# Designing a minibinder for a Bacteriovoracales carrier domain

A serine in an Asp-Ser-Ile motif marks this site, on a carrier domain-containing protein from Bacteriovoracales. The binder is a 90-residue helical miniprotein.

Target sequence: MASEKEVKDLISEITGIESEKISNDQEFKSDLQMDSIAIADLISSLEEDFEIVIEQEKAMEIKTVAQLLEHIS

Starting binder: NDKEKIKKKIKITVNKIIIFLMLINPAIGREVERYEEKVDDDEDLKELLRIIIAILRKVIKSKKVDEREKEHLKKLIEELKEQLEELENQ

This is the structural model for those sequences.
């Protein structure tokens, strides 16, 4: 299972933003400046690295770090 | 071993593309997912890649993606072409 730290480390890898500066309430697009391809990269990396299955229709609803964390528990 | 590594890379790339398509146009994303679910052998996988390449070319011409996203999609198309060529040379 992926931890909050592991998720933020992946976001950091994709965005260049320091993990420590990433808050759970931040929006991927507006706050973290991720486009749809970057968001898809994050989700696919979580599925590969942690063997997590996120239902693809649920992926459309994920707008914040907190929402992503809810789906990986 | 080499063939399995190629197929694993393809699966990762295809999954990323399906998620992307679901984010911008769920109807297209679901269509591609249905094609992926029907993949049984290498010929099916090759056909899936050809379908995805065609879809991505249409997406590039649409107003749904900006210039940064178009460049990312062009790189993905090139990656898919390389993967398809590798699979065809097996």
């Amino acid at each position: 299972m992926a931890s909050e730290k592991e998720v933020k480390d992946l976001i950091s890898e994709i965005t260049g933003i320091e993990s420590e500066k990433i808050s759970n309430d931040q929006e991927f697009k507006s706050d973290l400046q991720m486009d749809s391809i970057a968001i898809a990269d994050l989700i696919s990396s979580l599925e590969e690295d942690f063997e997590i299955v996120i239902e693809q229709e649920k992926a459309m609803e994920i707008k914040t770090v907190a929402q992503l964390l809810e789906h990986i528990s | 071993n080499d063939k399995e590594k190629i197929k694993k890379k393809i699966k990762i790339t295809v999954n990323k593309i399906i998620i992307f398509l679901m984010l911008i146009n769920p109807a297209i994303g679901r269509e591609v997912e249905r094609y992926e679910e029907k993949v049984d052998d290498d010929e099916d996988l090759k056909e899936l890649l050809r379908i995805i390449i065609a879809i991505l070319r249409k997406v590039i011409k649409s107003k749904k993606v900006d210039e940064r996203e178009k460049e990312h999609l062009k790189k993905l198309i090139e990656e898919l072409k390389e993967q398809l060529e590798e699979l065809e040379n097996q």

All structures and binding outcomes here are computed, and none has been tested experimentally. Each mutant alters the binder and is compared with the baseline, the best design so far.

## Around the target's Ser36 and Glu47

Binder Phe20 touches the target's Ser36 and Ile37, Leu23 its Ser36 and Ile39, and Glu69 its Asp35, Ser36 and Ile37. Does Phe20Trp + Leu23Phe + Glu69Arg make the binder bind better?

No, predicted binding is worse, with no reliable pose. The larger rings may crowd the serine, though no change is tested alone.

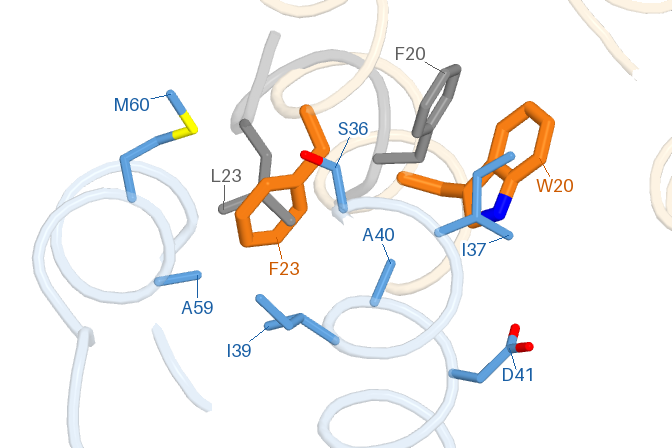
Leu23Phe and Phe20Trp near the target's Ser36, Ile37 and Ile39, with old side chains gray, new ones orange and target residues blue. Each close-up shows one of several predicted models, with close polar atoms joined by dashes; a bond that most other predictions lack is treated as absent in the text.

Binder Asn15 hydrogen-bonds to the target's Glu47, while Ile24 and Glu33 graze its Ser36 and Gln56, respectively. Is it true that Asn15Glu + Ile24Ala + Glu33Lys would impair recognition?

Not true; modeled recognition stays steady. Glu15 puts like charges together at Glu47, but a new salt bridge from binder Lys16 to target Asp41 may compensate.

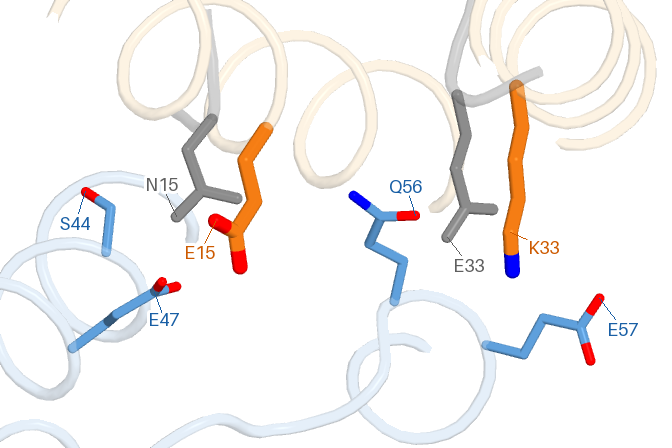
Asn15Glu and Glu33Lys near the target's Glu47, Gln56 and Glu57.

Binder Glu33 brushes the target's Gln56, and Glu69 lies against its Asp35 and Ile37, hydrogen-bonding to the Ser36 backbone. With Glu33Leu + Glu69Tyr, does the binder become less sticky?

No, it is predicted to be far stickier, and this becomes the baseline. Tyr69 packs against Ile37, while Leu33 stays peripheral. Removing a negative charge beside Asp35 plausibly helps, although the changes are not separated.

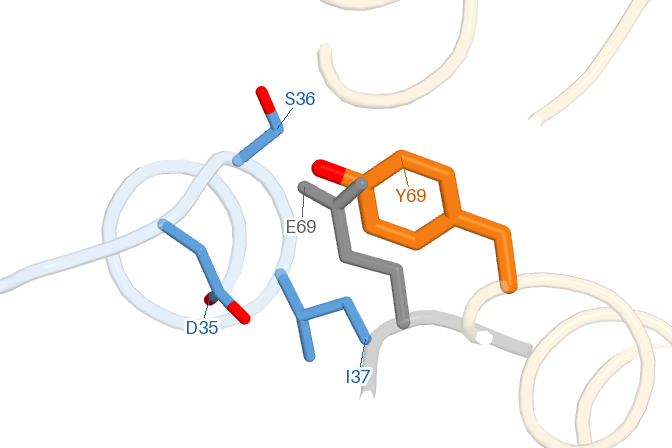
Glu69Tyr beside the target's Asp35, Ser36 and Ile37.

Binder Asn15 hydrogen-bonds to the target's Glu47 and Gln56; Ile51 has no lasting contact. Does Asn15Arg + Ile51Thr improve or worsen binding?

Neither; the prediction looks neutral. Arg15 forms a salt bridge with Glu47, perhaps merely trading one polar attachment for another.

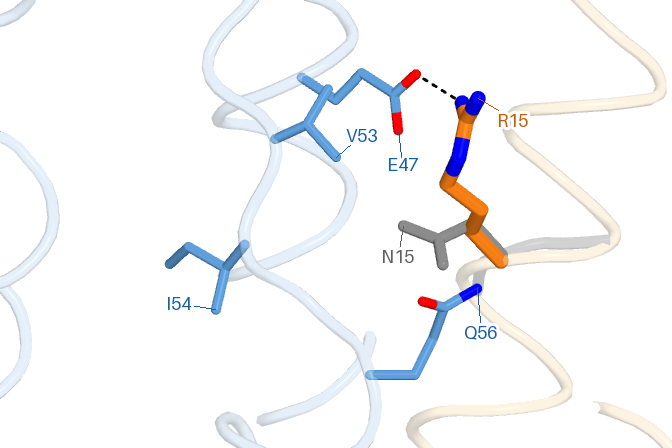
Asn15Arg near the target's Glu47 and Gln56.

Binder His72 rests on the target's Ile37, and binder Glu36 has no regular partner. Would swapping in Glu36Met + His72Phe be an upgrade?

No, more of a wash in the model. Phe72 covers the same isoleucine, suggesting either ring serves, and Met36 only skims the target's Gln56.

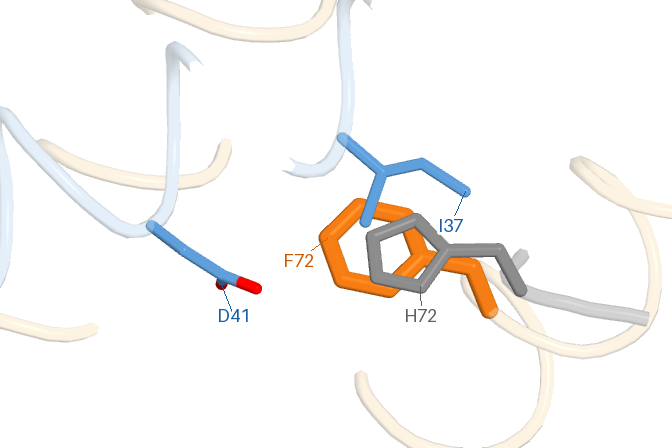
His72Phe near the target's Ile37 and Asp41.

## The first helix and its neighbors

Binder Ile18 touches the target's Gln56, Phe20 covers its Ser36 and Ile37, and Arg30 pairs with its Glu57. Is Ile18Tyr + Phe20Tyr + Arg30Phe a gain, a loss or neutral?

A large predicted loss, without a dependable pose. Phenylalanine cannot keep the salt bridge, and the tyrosines may fit poorly.

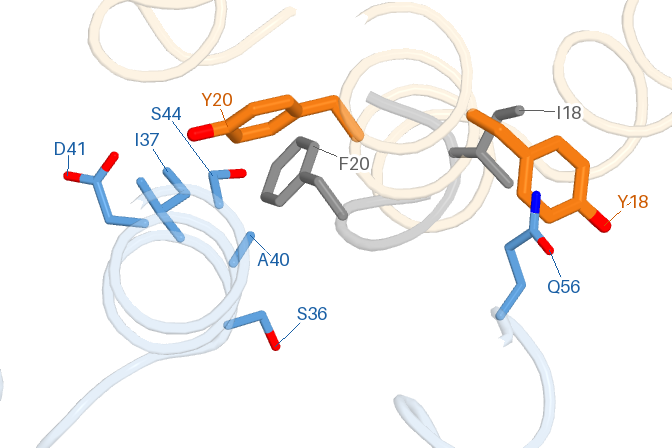
Phe20Tyr and Ile18Tyr near the target's Ser36, Ile37 and Gln56.

Binder Ile19 contacts the target's Ala40, Ile43, Gln56 and Ala59. Met22 touches target Glu57 and Met60, and Arg30 also pairs with Glu57. Does Ile19Lys + Met22Glu + Arg30Glu strengthen binding?

No, computed binding is far worse, and no convincing complex forms. The mutant probably buries charge in a greasy patch while setting two acids against Glu57.

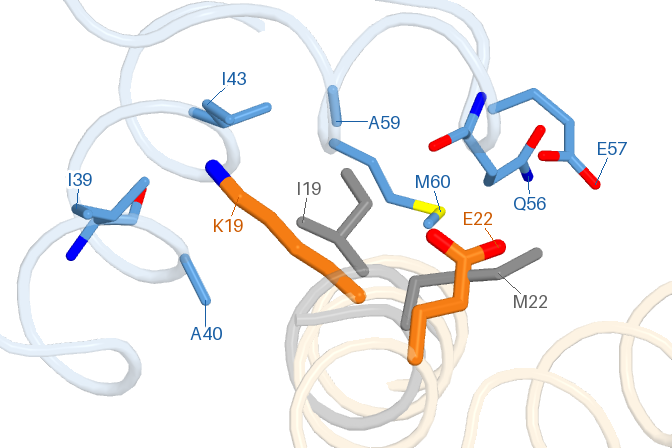
Ile19Lys and Met22Glu, overlaid on the baseline's pose, near the target's Ile43, Glu57 and Met60.

Binder Lys8 pairs with the target's Glu51, Lys16 lies along its Ala40 and Ser44, and Leu33 grazes its Gln56. Lys8His + Lys16Ser + Leu33Asn would impair recognition: true?

True; predicted recognition falls sharply, leaving the pose uncertain. Losing two long, positive side chains may be costly against this acidic surface.

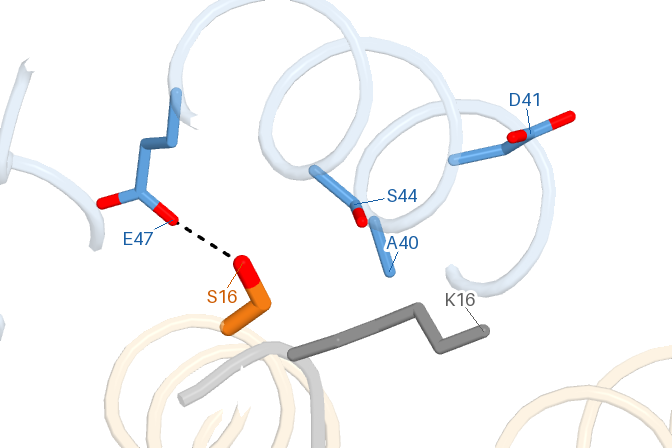
Lys16Ser near the target's Ala40, Asp41 and Ser44.

Binder Ile19 sits against the target's Ala40, Ile43, Gln56 and Ala59, while binder Glu36 and Glu37 lack steady contacts. Does Ile19Leu + Glu36Met + Glu37Lys leave the binder less sticky?

No, it is modeled as stickier and becomes the baseline. Leu19 touches Ile43, Ala59 and now Met60; the other two remain unengaged. Leucine's shape may fit better, or shedding negative charge may help.

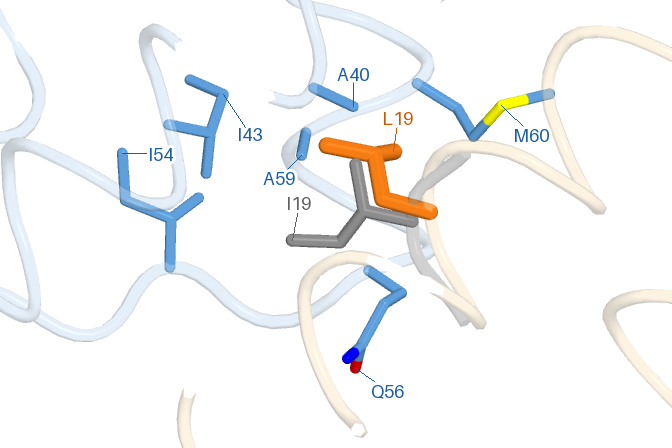
Ile19Leu among the target's Ile43, Ala59 and Met60.

Binder Asn15 hydrogen-bonds to the target's Glu47 and Gln56, Leu23 touches its Ser36, Ile39 and Met60, and Leu33 skims its Gln56. Is binding improved or worsened by Asn15Leu + Leu23Gln + Leu33His?

Greatly worsened, by prediction, with no trustworthy pose. Leu15 cannot make side-chain hydrogen bonds, and Gln23 brings a polar group to a largely nonpolar patch; either could contribute.

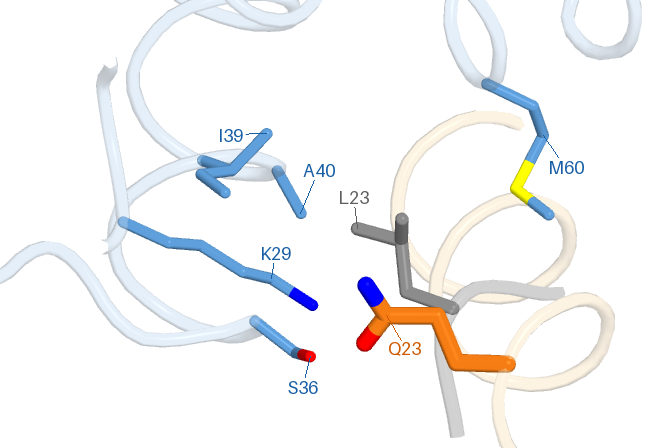
Leu23Gln, overlaid on the baseline's pose, near the target's Ser36, Ile39 and Met60.

## The rim and the patch by the target's Met60

Binder Lys8 forms a salt bridge with the target's Glu51, and Pro26 now has no stable contact. Suppose Lys8Arg + Pro26Lys goes in: is that an upgrade?

Yes, a predicted upgrade, and it is carried forward. Arg8 hydrogen-bonds to the backbone of target Glu48 instead, while Lys26 finds no partner. That bond or the added positive charge could be responsible.

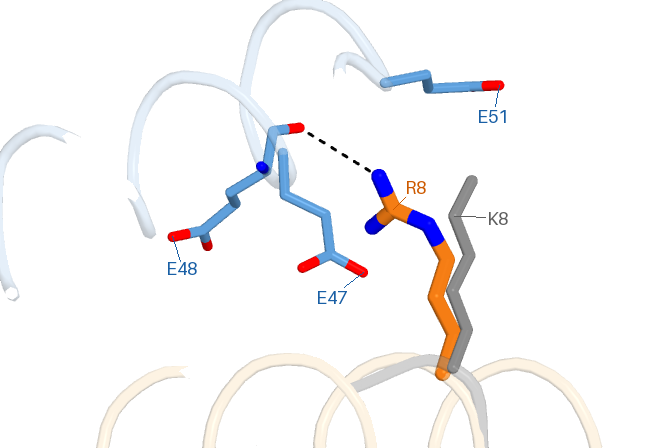
Lys8Arg near the target's Glu47, Glu48 and Glu51.

Binder Leu23 meets the target's Ser36, Ile39 and Met60, and His72 its Ile37. Does Leu23Met + His72Phe count as gain, loss or neutral?

Neutral, as computed. Met23 keeps those contacts and adds target Ala40, while Phe72 stays on Ile37. Similar packing probably explains the similar result.

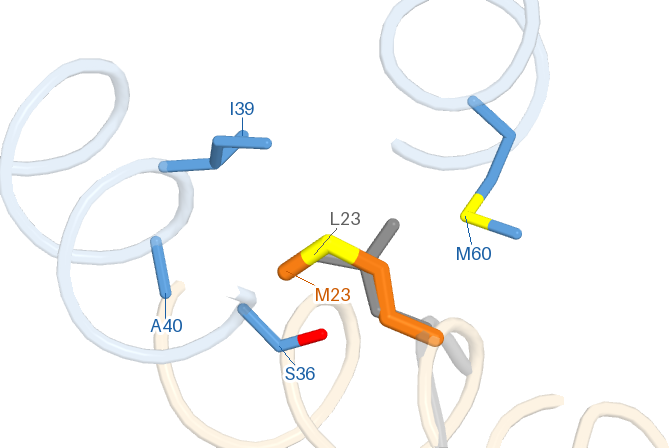
Leu23Met among the target's Ser36, Ile39, Ala40 and Met60.

Beside binder Leu23, which has those same partners, Ile24 just reaches the target's Ser36. Does Leu23Met + Ile24Val raise binding?

No, predicted binding drops steeply. Met23 retains leucine's contacts, and Val24 loses only a faint one. The contacts do not explain this, particularly since Met23 and Ala24 each appear in neutral mutants.

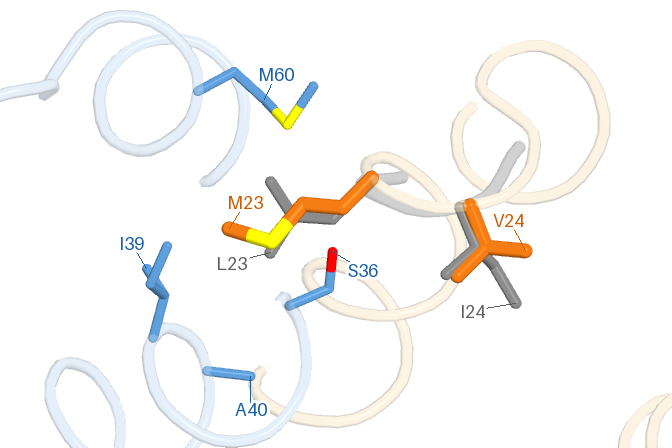
Leu23Met and Ile24Val near the target's Ser36, Ile39 and Met60.

Binder Glu4, Ala54 and Asp66 make no sustained contact with the target. Is it true that Glu4Gln + Ala54Lys + Asp66Ser would impair recognition?

Not true; modeled recognition improves, giving a new baseline. The new residues also stay clear, but binder Arg68 gains packing on target Ile37, and Tyr69 a hydrogen bond to the target's Ser36 backbone. A more positive binder may suit this acidic target.

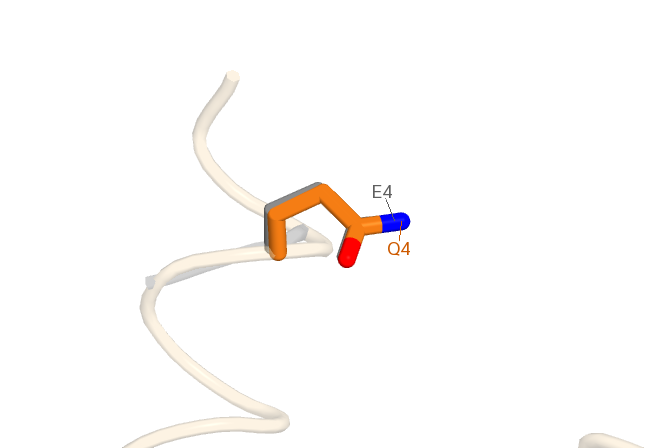
Glu4Gln, with no target residue close enough to draw.

## Across the target's Ile37 and Ala40

Binder Leu19 contacts the target's Ala40, Ile43, Ala59 and Met60. Tyr69 covers target residues 35 to 37 and hydrogen-bonds to the Ser36 backbone. Is the Leu19Val + Tyr69Phe mutant less sticky?

Yes, far less by prediction, and its placement is unreliable. Valine may underfill the patch, and phenylalanine lacks tyrosine's hydrogen-bonding hydroxyl.

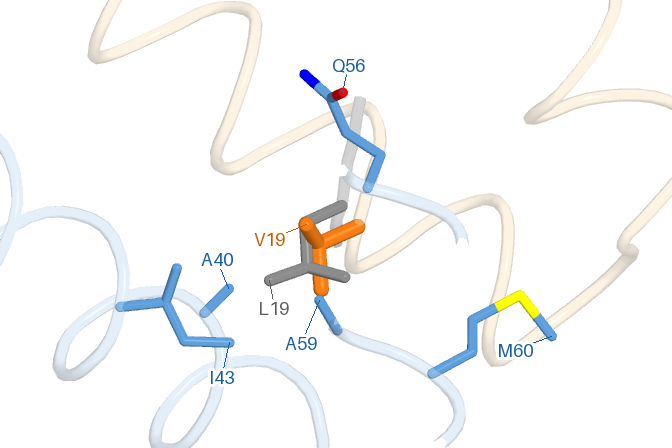
Leu19Val near the target's Ala40, Ile43, Ala59 and Met60.

Binder Lys16 touches the target's Ala40 and Ser44, Phe20 its Ser36 and Ile37, and His72 its Ile37. Does Lys16Met + Phe20Trp + His72Asp help or hurt binding?

It hurts badly in the model, which yields no credible pose. Tryptophan may be too bulky, and both other changes make the binder more negative near target Asp41.

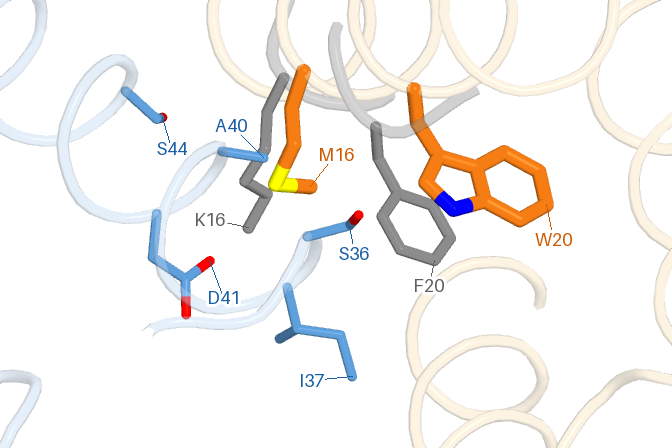
Lys16Met and Phe20Trp, overlaid on the baseline's pose, near the target's Ile37, Ala40 and Asp41.

Binder Arg8 bonds to the target's Glu48 backbone, Phe20 covers its Ser36 and Ile37, and His72 touches its Ile37. Would Arg8Ala + Phe20Leu + His72Lys be an upgrade?

No, a large predicted downgrade, even though Lys72 pairs with target Asp41. Ala8 loses contact, Leu20 trades Ser36 for target Ala40, and binder Tyr69 loses its hydrogen bond. Those losses probably outweigh the salt bridge.

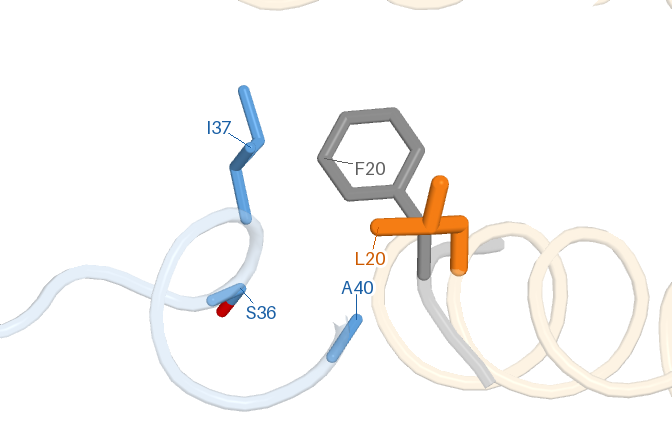
Phe20Leu near the target's Ser36, Ile37 and Ala40.

## What the target asks of a binder

The best design carries Glu4Gln + Lys8Arg + Ile19Leu + Pro26Lys + Glu33Leu + Glu36Met + Glu37Lys + Ala54Lys + Asp66Ser + Glu69Tyr. It is predicted to bind far better than the start, with a confidently modeled interface.

Final binder: NDKQKIKRKIKITVNKIILFLMLINKAIGREVLRYMKKVDDDEDLKELLRIIIKILRKVIKSKKVSERYKEHLKKLIEELKEQLEELENQ

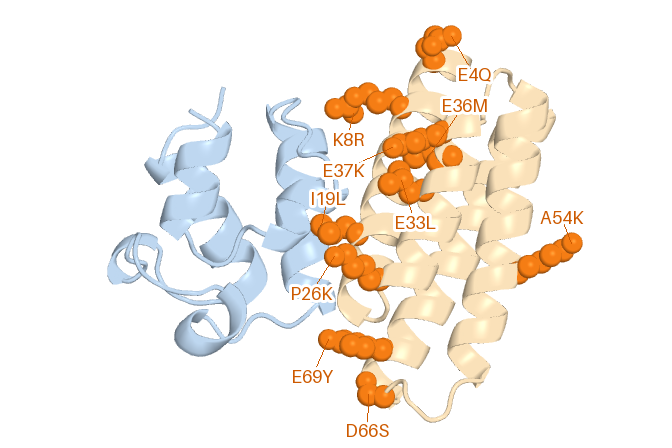
The final complex, target pale blue and binder pale orange, with side chains that differ from the start as orange spheres.

The predictions favor a nonpolar center: binder Leu19, Met22 and Leu23 over the patch formed by the target's Ile39, Ala40, Ile43, Ala59 and Met60. Around the target's Ser36 and Ile37, they favor Phe20, Tyr69 and a ring at binder position 72.

At the rim, they favor a polar residue at binder position 15 and long, positive side chains: Arg8 by target Glu48, Lys11 by Glu47, Lys16 along Ala40 and Ser44, Arg30 by Glu57, and Arg68 by Asp35. Fewer acids elsewhere on the binder also accompany predicted gains.

Since changes come in groups, the cautions are inferences. The models argue against charged or polar residues in the center, valine at binder position 19, replacing Phe20, removing Tyr69's hydroxyl, and stripping positive charge from the rim.